The target is the molybdopterin-dependent catalytic subunit of the DMSO/TMAO reductase YedYZ from Spirosomataceae: MKNLLFICYFFFSIHSLYPQSRSESIAITGNVEIPLNLTIKDLQQMNVVSGTDFKVVNTSGEIRKEFKTYKGVLLNELLDKAKIVLQSPKEKGKIYFVATATDGYTAIFSYHEIFNNPAGDKVLVLFEENGKTIDKDGVFVLIAGTDKITGARHVKWLKSIEVKKL

The starting binder is a 121-residue nanobody: QVQLVESGGGLVQAGGSLRLSCAASGFTFRILAVHWYRQAPGKEREWVAAINVDTGITHYADSVKGRFTISRDNAKNTVYLQMNSLKPEDTAVYYCNVLVQAGPDSYDNYWGQGTQVTVSS

Predicted complex (target, then binder):
Amino acid sequence: MKNLLFICYFFFSIHSLYPQSRSESIAITGNVEIPLNLTIKDLQQMNVVSGTDFKVVNTSGEIRKEFKTYKGVLLNELLDKAKIVLQSPKEKGKIYFVATATDGYTAIFSYHEIFNNPAGDKVLVLFEENGKTIDKDGVFVLIAGTDKITGARHVKWLKSIEVKKL
Amino acid sequence: QVQLVESGGGLVQAGGSLRLSCAASGFTFRILAVHWYRQAPGKEREWVAAINVDTGITHYADSVKGRFTISRDNAKNTVYLQMNSLKPEDTAVYYCNVLVQAGPDSYDNYWGQGTQVTVSS
């Protein structure tokens, strides 16, 4: 009845044991020359894209959520900042991007979808919805604005985008 | 205890040189990249340079290309920013930022306290 040696696992001051300037951020990693981990402030200093009237549509065609306004940065700009590693132009067809949420939800985009298709002009990492920073859905949210079923690649609680190669 | 200590700042005349250091200690996670940023009074923080720790590849902001060089000494766990041909517009507090992988899909940044660089005309 004396197994109370667990007192050494006090996590009472986790904040005092963590890094001195930890902030909520999105990581761009993998097959890149410049791994990044960007805050809202970092995204606000990039080319901010504003939009209106985005609808989250499920497979039944039902509108699950609407944003009257939103702000974010294009996924292609984030990837350009990280500098995708390419040993030859032929590798473009083998490169894809994995967007991952904190709960493991994922969405995948090909290189050509993002850089060689009008659809890429509507793939955004959002940091603001309806004039406010995002709260219920995390800090960052990814949307793919040309999808018919926009809910399928609506990545809430977005934490990372990894550049991968087949 | 994780620590980042910048050093090497100071007052220098235009055209001079300084070498900044970012010494990392207490890291238990894999370091992916080291970045240098700077912030002048009343201005937004500006990215300056980065080194990919795994590959050694370096990148620079256009405003510093050809004048600044980022390098790493693996044995000392230290990253350097060699700043040559300094201009008054390089006057700022310089910060190092260390990006780590804390887990398979978990990443963290660590920031130093900064070191002042002042370039007089």
């Amino acid at each position: 009845m004396k197994n109370l040696l667990f007192i050494c696992y006090f996590f009472f001051s986790i904040h005092s044991l963590y890094p001195q300037s930890r902030s909520e951020s999105i990581a761009i990693t993998g097959n890149v020359e410049i791994p990044l981990n960007l805050t809202i402030k970092d995204l606000q200093q990039m080319n901010v894209v504003s939009g209106t009237d985005f609808k989250v549509v499920n497979t039944s065609g039902e509108i699950r959520k609407e944003f009257k306004t939103y702000k974010g940065v294009l996924l292609n700009e984030l990837l350009d900042k990280a500098k995708i590693v390419l040993q030859s132009p032929k590798e473009k067809g083998k490169i894809y991007f994995v967007a991952t949420a904190t709960d493991g939800y994922t969405a995948i985009f090909s290189y050509h979808e993002i850089f060689n298709n009008p659809a890429g002009d509507k793939v955004l990492v959002l940091f603001e919805e309806n004039g406010k920073t995002i709260d219920k859905d995390g800090v960052f949210v990814l949307i793919a604005g040309t999808d018919k079923i926009t809910g399928a690649r609506h990545v809430k609680w977005l934490k990372s985008i990894e550049v991968k190669k087949l | 205890q994780v620590q980042l200590v910048e050093s090497g700042g100071g007052l220098v005349q235009a055209g001079g040189s300084l070498r900044l250091s970012c010494a990392a200690s207490g890291f238990t996670f894999r370091i992916l990249a080291v970045h240098w940023y700077r912030q002048a009074p009343g201005k937004e923080r500006e990215w300056v340079a980065a080194i990919n720790v795994d590959t050694g590849i370096t990148h620079y902001a256009d405003s510093v290309k050809g004048r600044f060089t980022i390098s790493r000494d693996n044995a000392k766990n230290t990253v350097y920013l060699q700043m040559n041909s300094l201009k008054p517009e390089d006057t700022a507090v310089y910060y190092c930022n260390v990006l780590v992988q804390a887990g398979p899909d978990s990443y963290d940044n660590y920031w130093g306290q900064g070191t002042q660089v002042t370039v007089s005309s």

The site centers on target residues A27 to N37, a stretch of strand and loop, with K83 and the strand carrying K159 and S160 nearby. The nanobody's CDR1 sits on target P35, CDR2 meets the loop around E33, and CDR3 lies across the strands. Numbering runs sequentially along each chain and follows no antibody scheme. The structures here are computed rather than measured, so every effect on binding drawn from them is a prediction.

Each mutant is built on the best design so far, the parent, and compared with it. The first is H59Y in CDR2, where the histidine hydrogen-bonds to target E33 and rests against I34 and K83. For this mutant, the predicted strength of binding shrinks sharply. The nanobody no longer has a reliable placement, so there are no new contacts to read. Tyrosine may be too long to keep the bond to E33 in the space the histidine occupies.

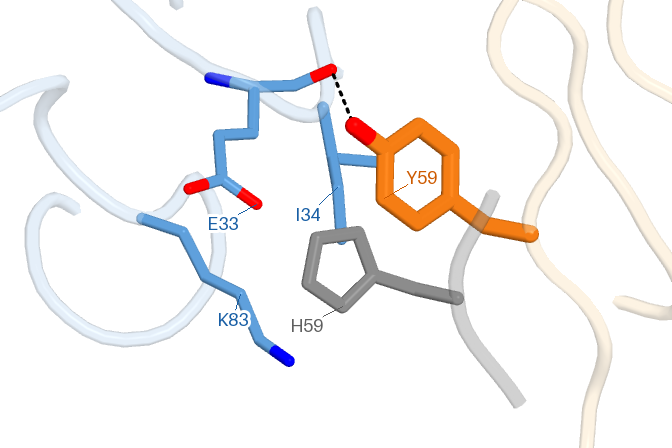
H59Y is shown with the old side chain in gray, the new one in orange, and target E33, I34 and K83 in blue. Only one of the repeated predictions is pictured each time, with dashes for its possible hydrogen bonds; the discussion ignores those that don't recur across predictions.

The next mutant combines H35L in CDR1 with D105W in CDR3. Binder H35 hydrogen-bonds to the backbone of target P35, while D105 bonds through its own backbone to target K159 and lies near the like-charged E162. Judged against the parent, the modeled hold on the target is far looser. No dependable binding mode emerges. Leucine cannot make the histidine's hydrogen bond and tryptophan adds considerable bulk, so either could be responsible.

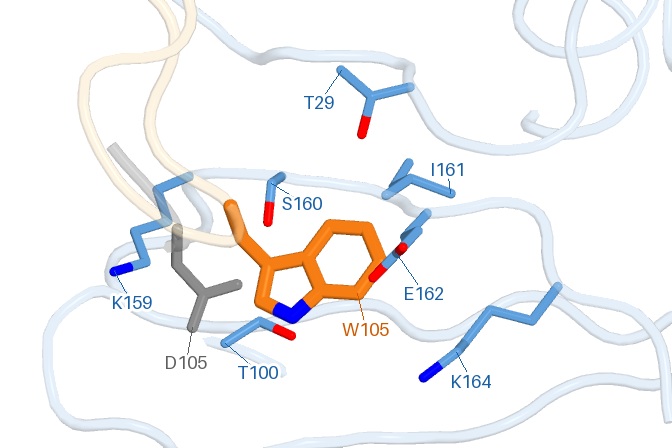
D105W is shown with the mutant laid onto the parent's pose, near target T100, K159, S160 and E162.

Another pairing puts H35L with A33M. Both original CDR1 residues address target P35, the alanine by packing and the histidine by its bond to the backbone. When these replacements are introduced, the predicted complex is much weaker, and its geometry is uncertain. Suspicion falls on H35L, common to both double mutants, although methionine could also crowd the proline.

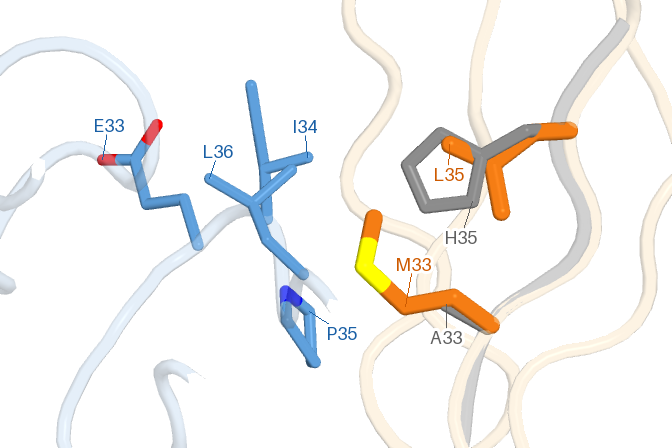
A33M and H35L are overlaid on the parent's pose beside target E33, I34, P35 and L36.

Consider L32S with Y107S. In CDR1, L32 only grazes target T29 and P35, whereas Y107 in CDR3 lies against A27, T29 and S160 and hydrogen-bonds to T29. The pair is predicted to worsen binding greatly, leaving no well-defined complex. Losing the tyrosine looks the likelier cause, given its broader contact, but this mutant cannot separate the two.

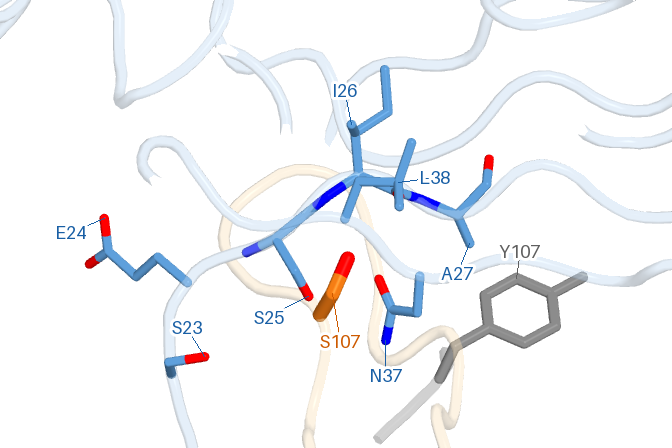
Y107S from the double mutant is laid onto the parent's pose, with target S23 through A27, N37 and L38 drawn.

Y107S alone keeps the leucine while removing the ring that covers target A27, T29 and S160. This mutant's predicted affinity decreases, and again its position on the target is unresolved. Serine has a hydroxyl, but presumably lacks the reach and flat surface to replace tyrosine. The loss is milder than for the pair, which suggests that L32 contributes as well.

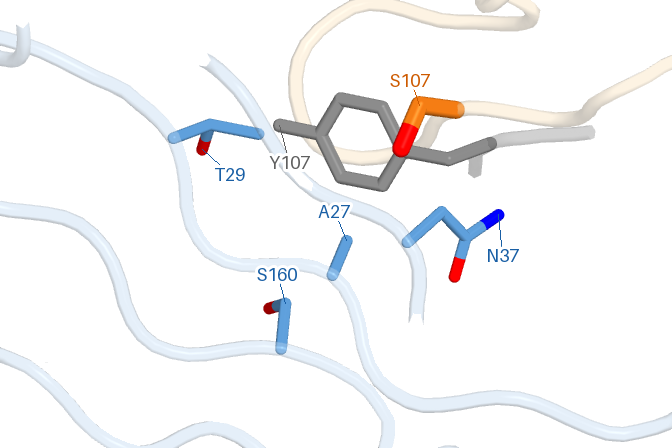
Y107S alone is superimposed on the parent's pose near target A27, T29, N37 and S160.

L99F and S106E both fall in CDR3. L99 sits against target P35, L36 and N37, and S106 has no lasting contact. For this mutant, the computed strength of binding grows markedly, and it becomes the parent. F99 keeps the leucine's partners and also reaches A27 and T29, while E106 still has no steady partner. The nanobody shifts, giving up a hydrogen bond from the backbone of framework R45 to target Q45. The broader ring, spanning neighboring strands, is the plausible source of the gain, though neither replacement is tested alone.

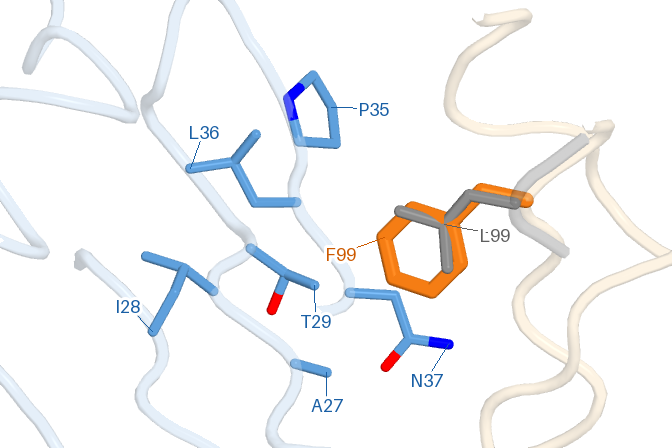
L99F is shown with target A27, I28, T29, P35, L36 and N37.

On this background, I57R changes a CDR2 residue that leans on target E33. Against the parent, its predicted hold is neither appreciably firmer nor looser, and it is not kept. R57 forms a salt bridge with E33, and binder E44 and W47 pick up contacts with target Q45 and I34, respectively. Meanwhile binder N52 loses its packing against P35, and H59 its packing against K83. These changes may cancel, and a surface salt bridge often barely repays the cost of stripping water from its charges.

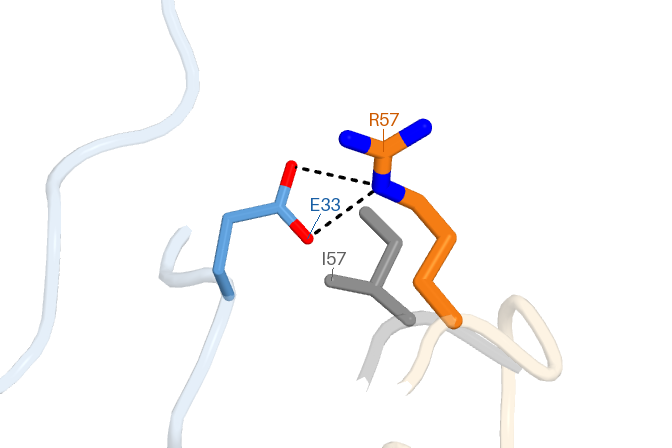
I57R is shown beside target E33.

D105G removes a CDR3 side chain that, in the present parent, rests on target K159 while its backbone hydrogen-bonds to the same lysine. With glycine introduced, the modeled complex is about as tight as before, so the parent stands. The backbone bond survives, the packing goes, and binder E106 gains a salt bridge to K159. The aspartate side chain seems dispensable, perhaps because its neighbor compensates.

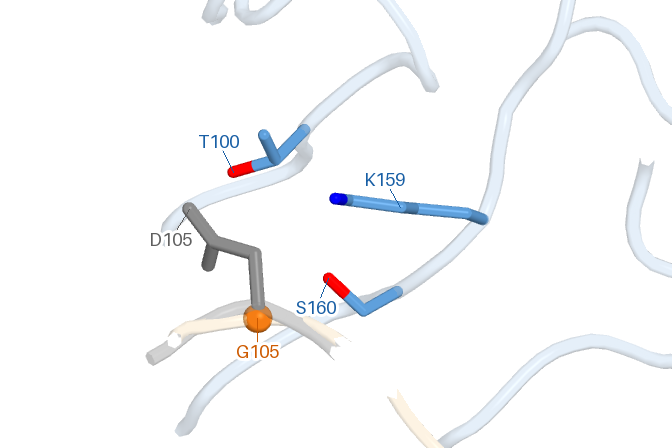
D105G is shown with target T100, K159 and S160.

Take Y107D, which puts a short acid in place of the tyrosine that covers target A27 and S160 and bonds to T29. It is expected to worsen binding severely. No trustworthy pose remains. As with serine, the ring's packing is probably what is missed, and a partly buried carboxylate could add to the cost.

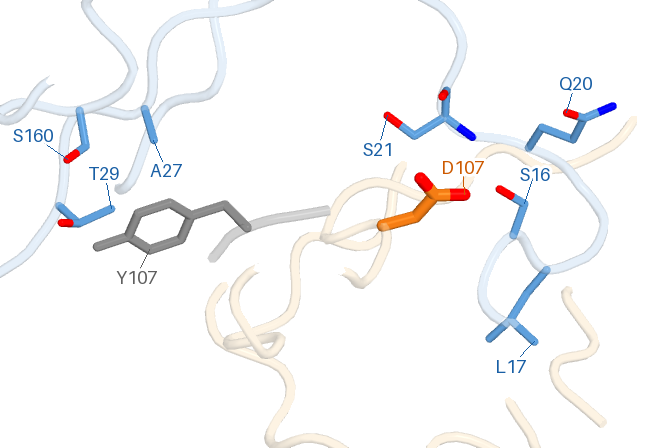
Y107D is laid onto the parent's pose, with target residues including A27, T29 and S160.

D54G and D108A remove two acids from the binder. D54 in CDR2 has no persistent target contact, and D108 in CDR3 just brushes target S21 and N37. The mutant's predicted affinity increases, and both replacements are carried forward. A108 now lies against target P19, as does binder Y110. A small nonpolar residue may suit that proline better than a carboxylate does, but the reduced negative charge or glycine's freedom in CDR2 could equally matter.

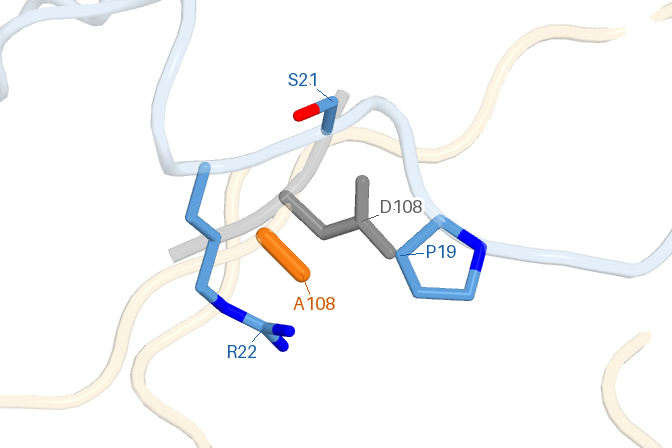
D108A is shown near target P19, S21 and R22.

In the new parent, Y107 still contacts target A27, T29 and S160, and Y107R exchanges it for a long, positive side chain. For this mutant, the modeled strength of binding falls steeply, and the nanobody cannot be placed with any certainty. Since small polar, acidic and basic replacements all do worse, the likely requirement is tyrosine's shape, a broad ring with a hydroxyl positioned for T29.

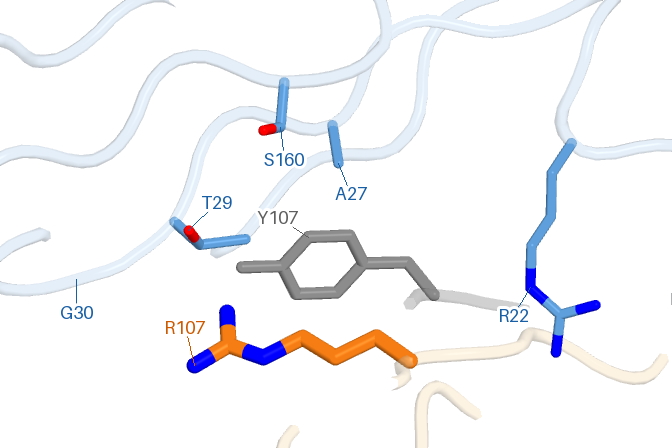
Y107R is overlaid on the parent's pose with target R22, A27, T29, G30 and S160.

I57V trims a methyl group from the CDR2 side chain that touches target E33. Compared with the parent, the computed hold is essentially unchanged, and isoleucine stays. Valine only skims E33. A salt bridge from binder E44 to target K41 also disappears, along with the contacts of A108 and Y110 with target P19. Position 57 thus looks tolerant, and the P19 contacts become a less convincing explanation for the gain from D54G and D108A.

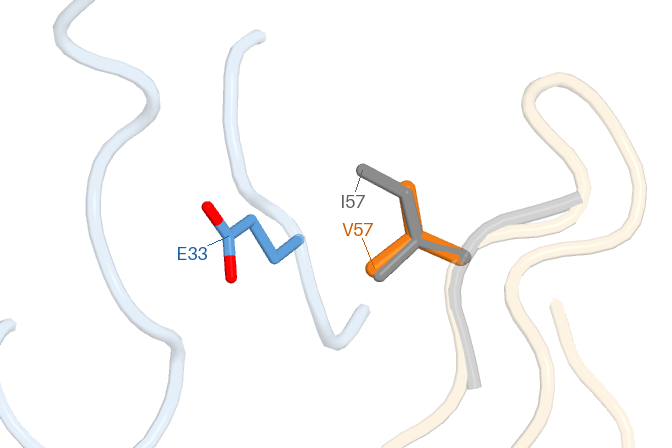
I57V is shown next to target E33.

L32I and N52Y alter CDR1 and CDR2 together. Both parent residues pack against target P35, and N52 also hydrogen-bonds to the backbone of V32 and E33. When the pair is introduced, the predicted complex is far weaker, with no settled arrangement. Tyrosine is unlikely to reproduce the compact amide's bonds to the loop, although isoleucine's different branching may also disturb the fit.

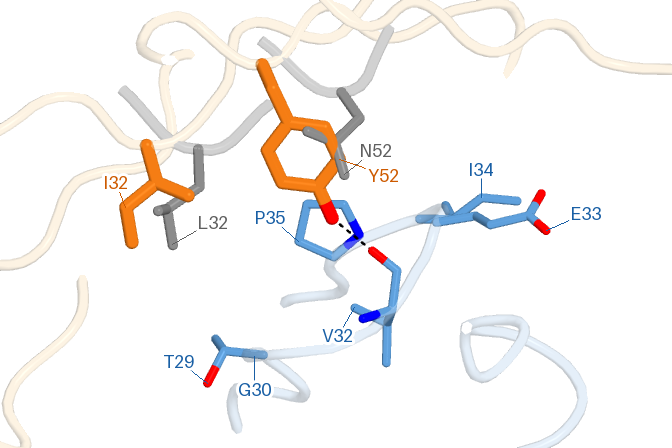
N52Y and L32I are shown with target T29, G30 and V32 through P35.

Now consider N109S in CDR3, where the asparagine touches target Q20 and N37 and hydrogen-bonds to the latter. It is predicted to improve binding, and this mutant becomes the parent. Serine keeps the bond to N37 and sheds the packing. The gain belongs to this single replacement, but the contacts do not explain it. Possibly the shorter side chain makes the bond with less strain.

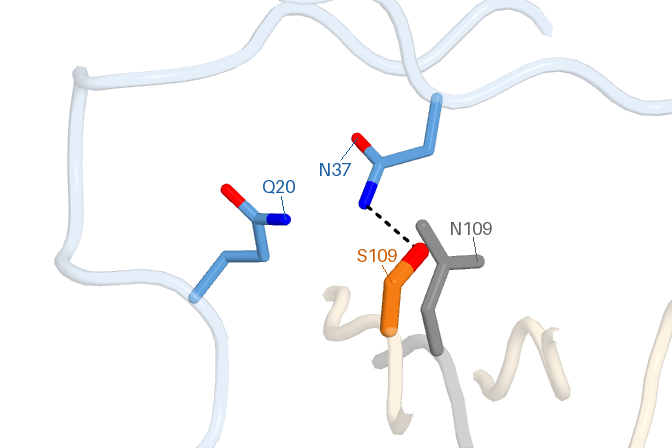
N109S is shown with target Q20 and N37.

H35D with Y110R replaces the CDR1 histidine bonded to the backbone of target P35 and a CDR3 tyrosine that has no stable contact in this parent. The mutant's computed affinity decreases greatly. The nanobody moves, and neither new residue engages the target consistently. Aspartate, like leucine, cannot ordinarily donate a side-chain hydrogen bond, so loss of that bond would fit every mutant at position 35. Each, however, carries a second replacement.

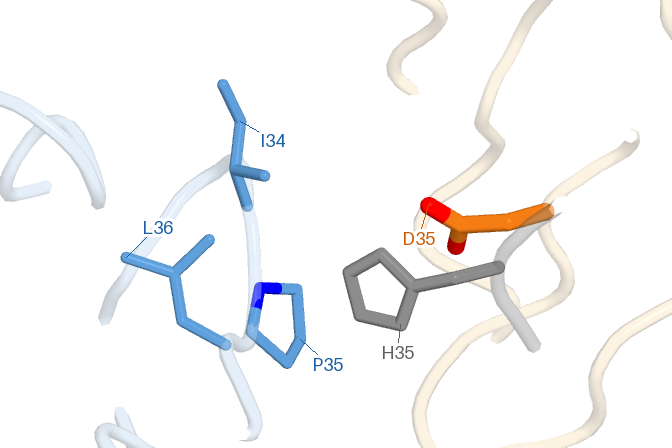
H35D is shown near target I34, P35 and L36.

F99A with Y110S strips two rings from CDR3. F99 spans target A27, T29, P35, L36 and N37, while Y110 has no regular partner. For this mutant, the predicted strength of binding shrinks drastically, and no credible pose is found. Alanine probably leaves the center of the interface unfilled, consistent with the gain when phenylalanine arrived. A role for Y110 cannot be excluded, since both mutants that replace it fare badly.

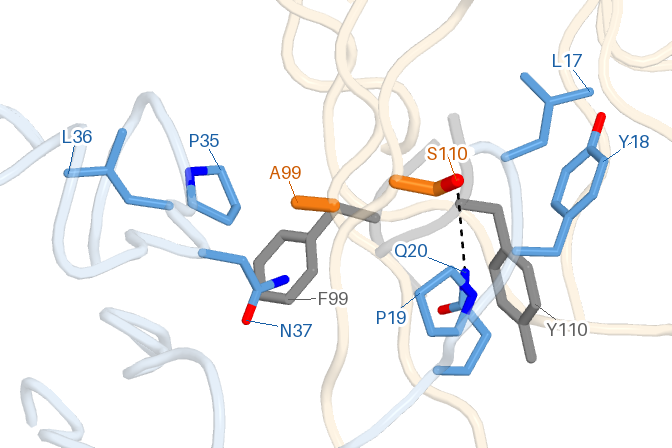
F99A and Y110S are shown with target L17 through Q20, P35, L36 and N37.

The best design overall carries D54G, L99F, S106E, D108A and N109S. It is predicted to bind far better than the starting nanobody, and its interface is modeled with confidence. Its sequence is: QVQLVESGGGLVQAGGSLRLSCAASGFTFRILAVHWYRQAPGKEREWVAAINVGTGITHYADSVKGRFTISRDNAKNTVYLQMNSLKPEDTAVYYCNVFVQAGPDEYASYWGQGTQVTVSS

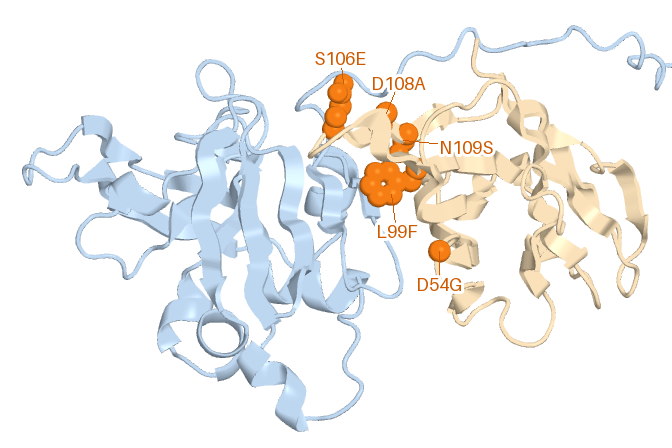
The final complex is shown with the target in pale blue, the binder in pale orange, and side chains that differ from the start as orange spheres.

For this target, the predictions favor aromatic packing across the strands, with phenylalanine at binder position 99 reaching from target A27 and T29 to P35, L36 and N37, and tyrosine at 107 over A27, T29 and S160. Along the target loop from V32 to P35, they favor keeping the binder's hydrogen-bonding H35, N52 and H59, with L32 and A33 fitted against the proline. The case is most direct for Y107 and H59, which are replaced singly, and the others rest on paired changes.

At the binder's periphery, the predictions prefer serine at 109 for the bond to target N37, and glycine at 54 together with alanine at 108. Position 57 accepts valine or arginine, and 105 accepts glycine, without gain. They argue against shrinking the rings at 99 and 107, putting charge at 35 or 107, and adding bulk at 33, 52 or 59, and they give little reason to expect tighter binding from an extra salt bridge at the rim.